The nanobody covers a patch of SoxX, a protein from Paracoccaceae, where helices, a short strand and a loop meet. Two phenylalanines and nearby proline and leucine side chains form a nonpolar surface, bordered by acidic residues, a tyrosine and exposed backbone groups. All structures and binding effects described here are computed rather than measured.

Target sequence: MADPAGGLRLLMIEQSGCSYCVAFNRDIAPIYEKTELGAAAPLFHADLREDMPDGVSLASKPFVTPTFILIGPDGQELSRLTGFPGEDFFWPFVEDMITQAQESLDQSALN

Starting nanobody: QVQLQESGGGLVQAGGSLRLSCAASGNYLSVNAAGWYRQAPGKEREFVAGILWDGRTAYADSVKGRFTISRDNAKNTVYLQMNSLKPEDTAVYYCAVVSVDRGGDRRPYYYWGQGTQVTVSS

Predicted complex (target, then binder):
């Protein structure tokens, strides 16, 4: 299995009763998983009220669901998108997050 | 409810600059995101630039380095500075905002302006 974009992952923070989280998982998540973005940063999930997945270290506790957090190869948070800005805005902002992270990782490899 | 009024479009020579404005009225303080889209004749509407409530920005590849989105919360206005314009930038430019309902699950509501024409001559 190929290493997805040097180990990037996109963490979605969700909670029960979050109808927008439900709509995202129904309408957007399956599409995301089939895109180049999804290959570069596979989607995974955590509940706002539970411990973060093993090996994940966040810059701060999220307080809005959904919140999307880009996780680097060492499990550290690289950036986040707080709240859901609608489908039309979701794609370009997540693309920017992933692209900037890839550029940052490339820059670090040159040092 | 959010009402949007675009301005600043027009005819400009290639290499020139324009600044688009999108003035919002109504319940602007609930806006989660604002941005610009464009539609050229015979093409689908495409994303140009967006700005989130926390100030983060994103751009389409075709405009990166040439266009800058900003906003002035005191004036409830979103701006698009367009530099180094090319004939390929010719389109109707639409302002869009995403407002979040403060109740329930913060559902997004999309509001669109009527559009402003930008024409870049060679």
């Amino acid at each position: 299995m190929a290493d997805p974009a040097g180990g990037l992952r996109l963490l979605m923070i969700e909670q029960s009763g979050c109808s927008y989280c439900v709509a995202f998982n129904r309408d957007i998540a399956p599409i995301y998983e089939k895109t180049e973005l999804g290959a570069a940063a596979p989607l995974f999930h955590a509940d706002l009220r539970e411990d973060m997945p093993d090996g994940v270290s966040l810059a701060s506790k999220p307080f809005v669901t959904p919140t999307f957090i880009l996780i680097g190869p060492d499990g550290q948070e690289l950036s986040r998108l707080t709240g859901f800005p609608g489908e039309d805005f979701f794609w370009p902002f997540v693309e920017d997050m992933i692209t900037q992270a890839q550029e940052s990782l490339d820059q670090s490899a040159l040092n | 409810q959010v009402q949007l009024q675009e301005s600043g479009g027009g005819l400009v020579q290639a290499g020139g600059s324009l600044r688009l404005s999108c003035a919002a009225s109504g319940n602007y303080l609930s806006v989660n995101a604002a941005g610009w889209y464009r539609q050229a004749p015979g093409k689908e509407r495409e994303f140009v630039a967006g700005i989130l409530w926390d100030g983060r920005t994103a751009y389409a590849d075709s405009v990166k380095g040439r266009f800058t989105i900003s906003r002035d919360n005191a004036k409830n206005t979103v701006y698009l500075q367009m530099n180094s314009l090319k004939p390929e930038d010719t389109a109707v430019y639409y302002c869009a905002v995403v407002s979040v309902d403060r109740g329930g699950d913060r559902r997004p509501y999309y509001y669109w302006g009527q559009g402003t024409q930008v024409t870049v001559s060679s």

In the starting complex, binder residues A33, Y37 and V98 gather around target F89, while binder L52 and A58 lie against target F93. Binder P108 and Y110, in the CDR3 loop, meet the target near its G86. Each design is made from, and compared with, the best sequence so far, called the parent. Mutations always refer to the binder.

## Design 1: G50S

The CDR2 mutation G50S is predicted to bind far worse. The parent's glycine only grazes target F93, and with serine the model finds no reliable binding arrangement. Glycine has no side chain, so a position with little contact may still lack room for anything larger.

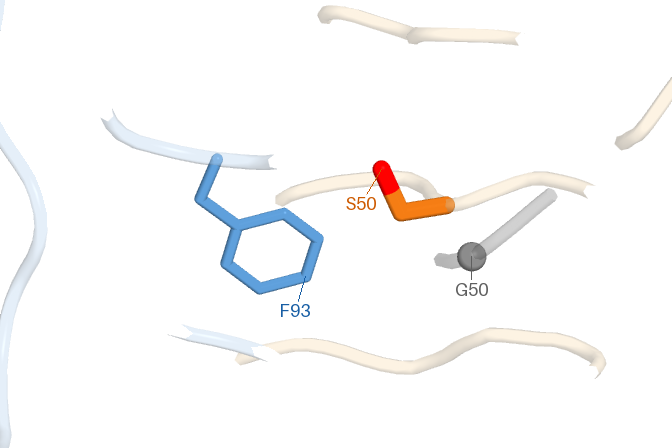
G50S beside target F93, with the old residue in gray, the new one in orange and the target in blue. Here and below, any dashes link polar atoms that lie close in one sampled model; the text follows the consensus of the predictions, so the two can differ.

## Design 2: V98I

V98I, in CDR3, is expected to leave affinity about unchanged. Isoleucine rests against target P85 and F89 just as valine does, suggesting that this nonpolar site tolerates an extra carbon. Binder Y37 gains packing against target D88, and binder R107 against target Y20, without a clear benefit. Valine is retained.

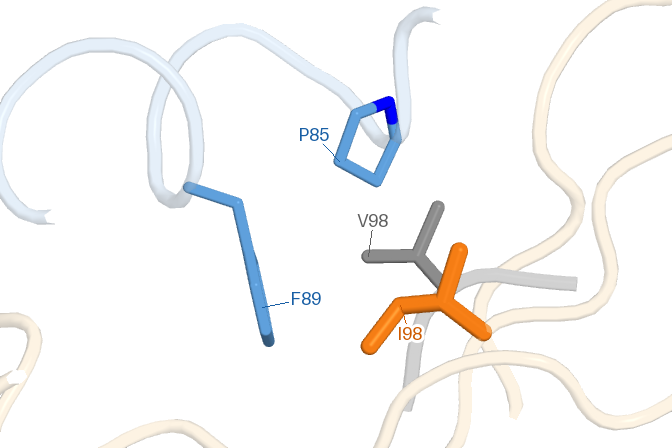
V98I with target P85 and F89.

## Design 3: L52W

L52W, in CDR2, is disfavored by the calculation. Leucine fits against target L81 and F93, whereas the tryptophan variant cannot be placed with confidence. Both side chains are hydrophobic, so the likely difficulty is the size and rigidity of the indole ring.

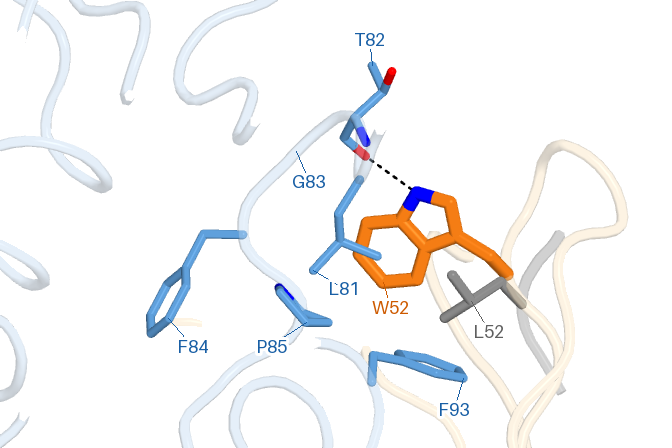
L52W with target residues L81 through P85, and F93.

## Design 4: A58M

The CDR2 mutation A58M is expected to reduce affinity sharply. Alanine sits against target P92, F93 and D96, and no dependable complex emerges with methionine. A methyl group already reaches this helix, so a longer chain may push the surfaces apart.

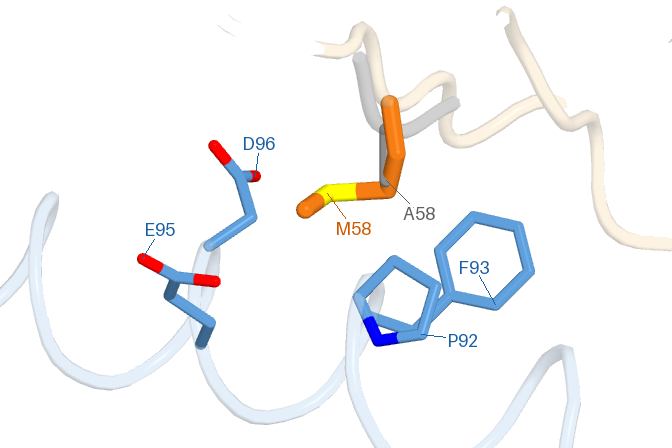
A58M with target P92, F93, E95 and D96.

## Design 5: G50E

G50E is strongly disfavored by the calculation. Glycine's light contact with target F93 gives way to an uncertain binding mode. Glutamate would bring both bulk and a charge that is costly to bury beside aromatic rings, although the serine result suggests that bulk alone could be enough.

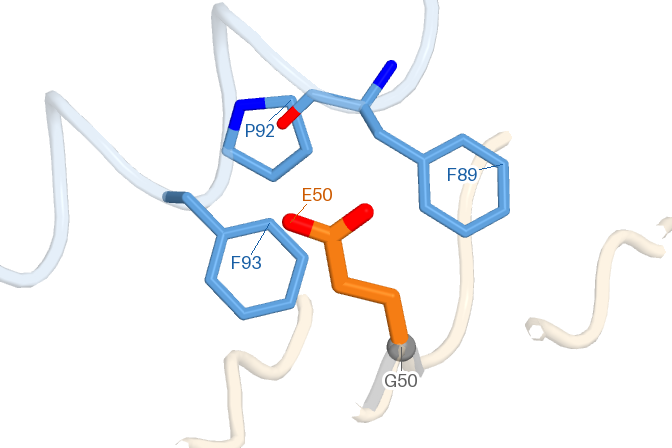
G50E overlaid on the parent's pose, with target F89, P92 and F93.

## Design 6: R56F

With R56F in CDR2, the nanobody is predicted to bind better. Arginine forms a hydrogen bond to the backbone of target R80, while phenylalanine instead lies against target F93 and M97. Covering these nonpolar side chains plausibly outweighs the lost bond. Two hydrogen bonds also appear nearby, from binder W53 to the backbone of target T82, and from the backbone of binder Y59 to target D96. This design becomes the parent.

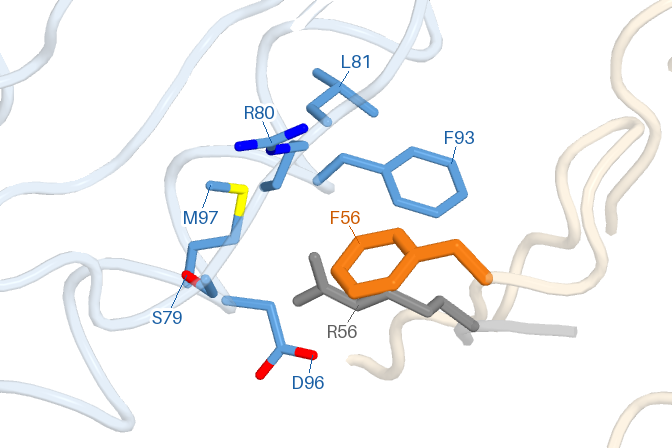
R56F with target R80, L81, F93, D96 and M97.

## Design 7: A96Y/D105F/P108M

The CDR3 combination A96Y/D105F/P108M is predicted to bind much worse. In the parent, binder A96 brushes target F89, binder D105 has no stable partner, and binder P108 nestles against target Y20, F84 and G86. The variant has no well-defined placement. Crowding by tyrosine or loss of the proline's fit could be responsible, but the effects cannot be separated.

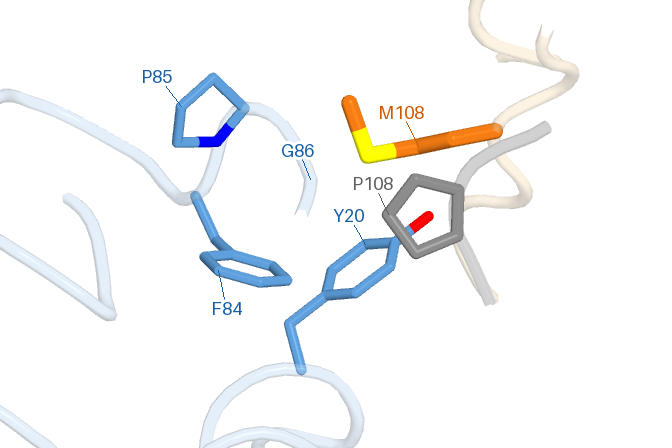
P108M overlaid on the parent's pose, with target Y20, F84, P85 and G86.

## Design 8: N32D

N32D, in CDR1, is expected to reduce affinity greatly. Although the asparagine bonds to the backbone of target F84 in the starting complex, it has no persistent contact in the current parent. The aspartate variant yields no reliable complex, and the contacts do not explain why.

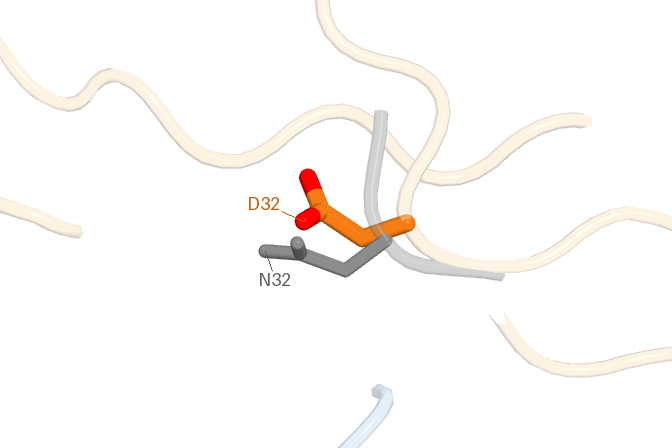
N32D, with no target residue near enough to be drawn.

## Design 9: A33L

The calculation strongly disfavors A33L, in CDR1. Alanine lies directly against target F89, and with leucine the binder's position becomes uncertain. The space beside that ring probably accommodates a methyl group but not a large branched chain.

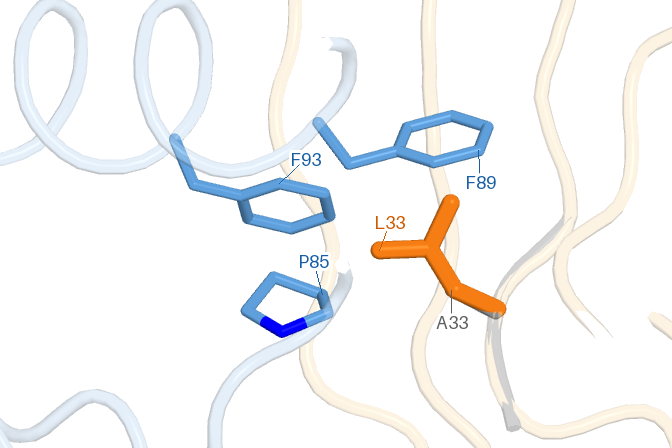
A33L overlaid on the parent's pose, with target P85, F89 and F93.

## Design 10: A33L/G35K/I51V

A33L/G35K/I51V, spanning CDR1 and CDR2, is predicted to bind far worse. Besides the alanine against target F89, it replaces a glycine that skims the same ring and an isoleucine that skims target F93. No convincing arrangement results. A33L is heavily penalized alone, so this design says little about the other two mutations.

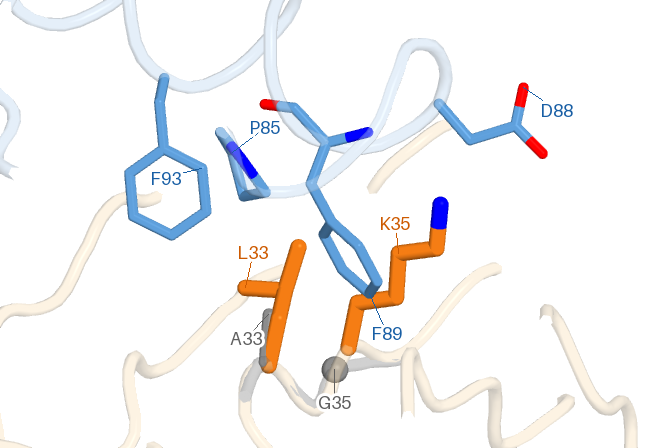
A33L and G35K overlaid on the parent's pose, with target P85, D88, F89 and F93.

## Design 11: Y110S

Y110S, in CDR3, is expected to enhance affinity greatly. Tyrosine lies against target G86 and D88 and hydrogen bonds to the backbone of target E87 and D88. Serine trades these contacts for a hydrogen bond to the D88 side chain, a good partner for a small hydroxyl donor.

Elsewhere, binder N32 gains a hydrogen bond to target Y20, and binder A96 and R106 settle against target F89 and S19, respectively, while binder Y37 loses its packing with F89. Removing the bulky ring may let the whole nanobody seat differently. The parent is now R56F/Y110S.

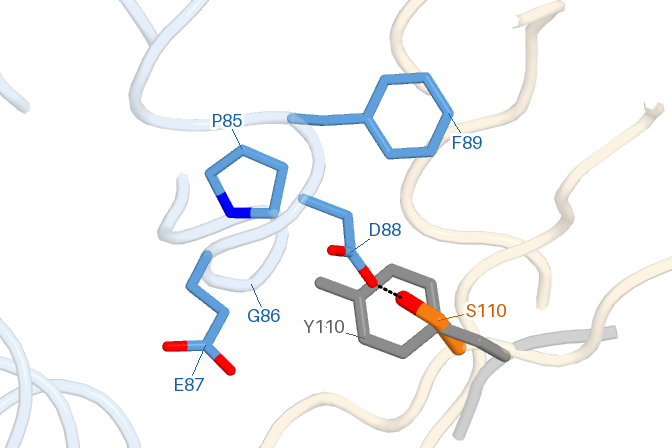
Y110S with target residues P85 through F89.

## Design 12: G35S

The CDR1 mutation G35S is strongly disfavored by the calculation. Glycine makes only marginal contact with target F89, and the serine variant cannot be positioned reliably. Even a small side chain may crowd the ring or disturb the binder's own structure.

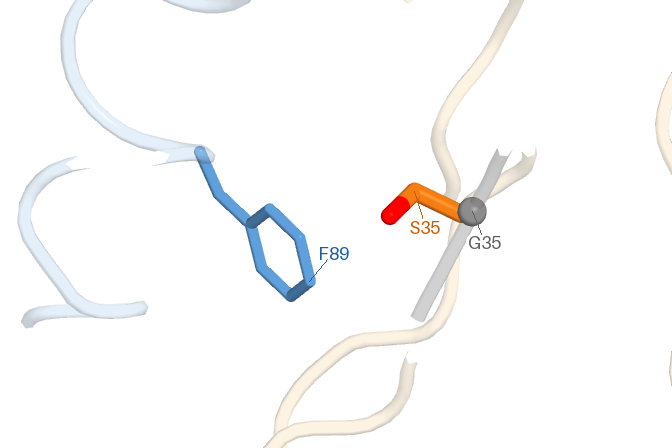
G35S with target F89.

## Design 13: N32D/A34M/D105N

N32D/A34M/D105N is favored by the calculation. In CDR1, binder D32 keeps the hydrogen bond to target Y20 and adds packing against it, while M34, like the alanine before it, hardly reaches target F89. In CDR3, D105N gives up a salt bridge with target R26. The backbone of binder V100 gains a hydrogen bond to target Y20, and binder R106 loses its contact with target S19.

Closer engagement of target Y20 may explain the gain, but no single mutation can be credited. N32D alone is strongly disfavored in Design 8, so its effect appears to depend on Y110S, the accompanying mutations, or both. All three mutations join the parent.

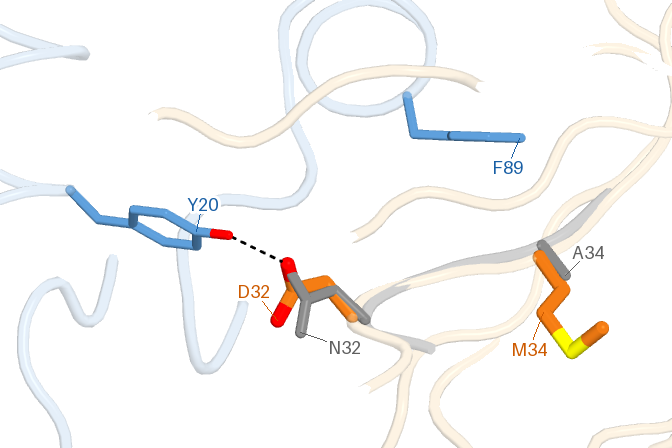
N32D and A34M with target Y20 and F89.

## Design 14: S110R

S110R is predicted to bind much worse. Arginine replaces serine's hydrogen bond to target D88 with packing and a salt bridge, which looks attractive locally. However, binder D32 loses its hold on target Y20, and the backbone bond from binder V100 to that tyrosine also disappears. Like the original tyrosine at position 110, a large residue may prevent the seating that serine allows.

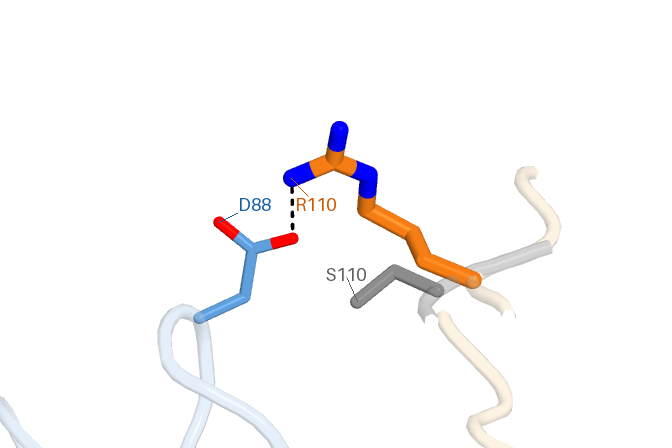
S110R with target D88.

## Design 15: G35R/F56P/A96V

G35R/F56P/A96V, with a mutation in each CDR, is expected to reduce affinity severely. The binder adopts a different pose, in which its R35 lies against target D27, bonds to that residue's backbone and forms a salt bridge with target E87. Proline loses the phenylalanine's contacts with target L81, F93 and M97, and valine loses the alanine's contact with target F89. The new polar interactions apparently cannot repay the lost nonpolar packing.

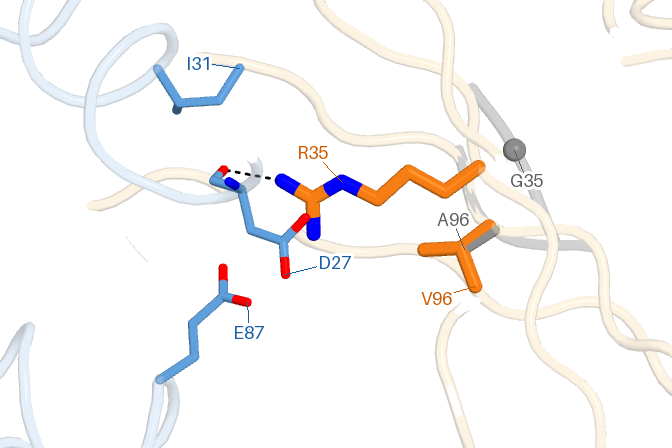
G35R and A96V with target D27, I31 and E87, the parent overlaid on the new pose.

## Design 16: G50Y/A58G/V98T

The calculation heavily disfavors G50Y/A58G/V98T. In the parent, binder G50 grazes target F89 and F93, binder A58 meets target F93 and D96, and binder V98 meets target P85 and F89. The variant gives no trustworthy complex. Tyrosine may be too large, glycine removes a contacting methyl group, and threonine adds polarity at a nonpolar site. Any of these could contribute.

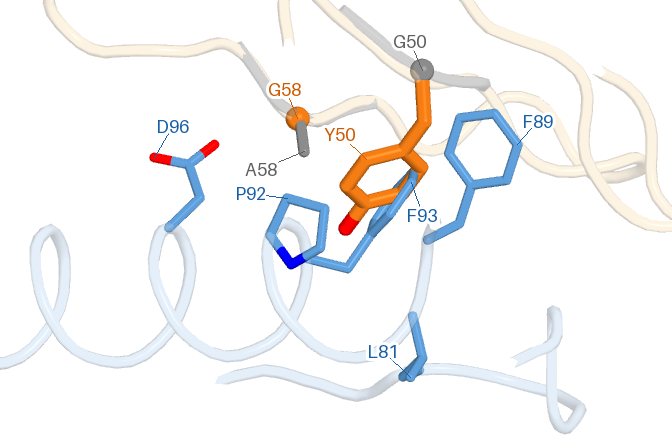
G50Y and A58G overlaid on the parent's pose, with target L81, F89, P92, F93 and D96.

## Design 17: G50I

G50I is predicted to bind far worse. Glycine lightly touches target F89 and F93, and although isoleucine suits these rings chemically, the binder no longer finds a clear placement. Polar, charged and hydrophobic replacements all fare badly here, which points to a need for glycine's small size or backbone freedom.

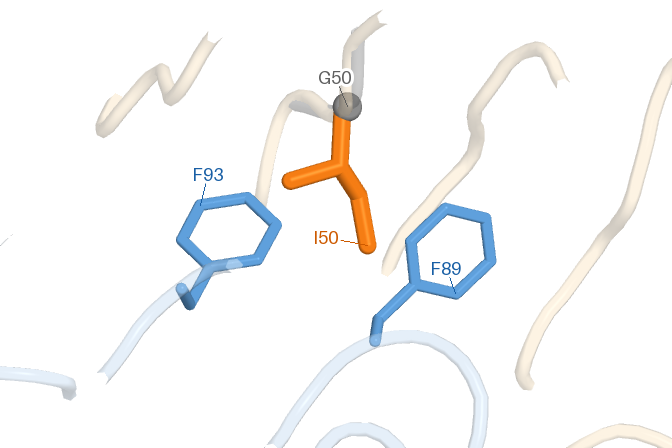
G50I overlaid on the parent's pose, with target F89 and F93.

## The resulting nanobody

The best sequence overall is Design 13, which carries N32D/A34M/R56F/D105N/Y110S. Its interface is modelled with confidence, and it is predicted to bind far better than the starting nanobody.

Final sequence: QVQLQESGGGLVQAGGSLRLSCAASGNYLSVDAMGWYRQAPGKEREFVAGILWDGFTAYADSVKGRFTISRDNAKNTVYLQMNSLKPEDTAVYYCAVVSVDRGGNRRPYSYWGQGTQVTVSS

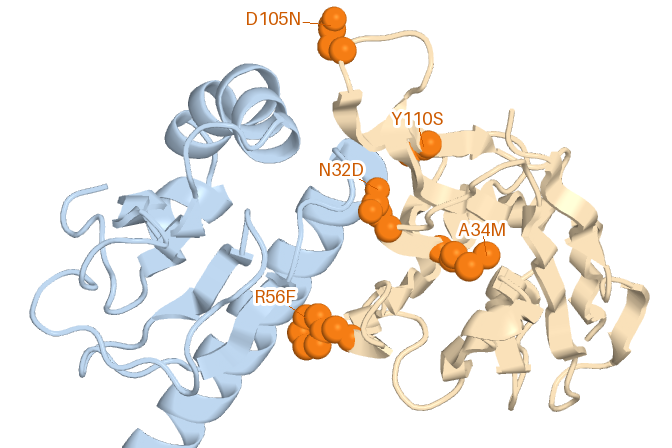
The final complex, with the target in pale blue, the binder in pale orange and the side chains that differ from the start as orange spheres.

The predictions favor a binder that fits closely around target F89 and F93. This calls for small residues at the binder's center: glycine at 35 and 50, and alanine at 33 and 58. Larger nonpolar side chains surround them, with leucine at 52, valine or isoleucine at 98, and phenylalanine at 56 reaching target L81, F93 and M97. Binder A96 and P108 also supply packing, though neither is varied alone.

At the rim, the favored design engages target D88 through a small hydrogen-bonding serine at 110, supported by framework Y37, R45 and W112. It holds target Y20 with binder D32, V100 and P108, with the aspartate accepted only in the later sequence context, and meets target D96 with binder Y59 and K64. The predictions argue against adding bulk at the center, placing a large residue at 110, or gaining a salt bridge at the expense of the fit elsewhere.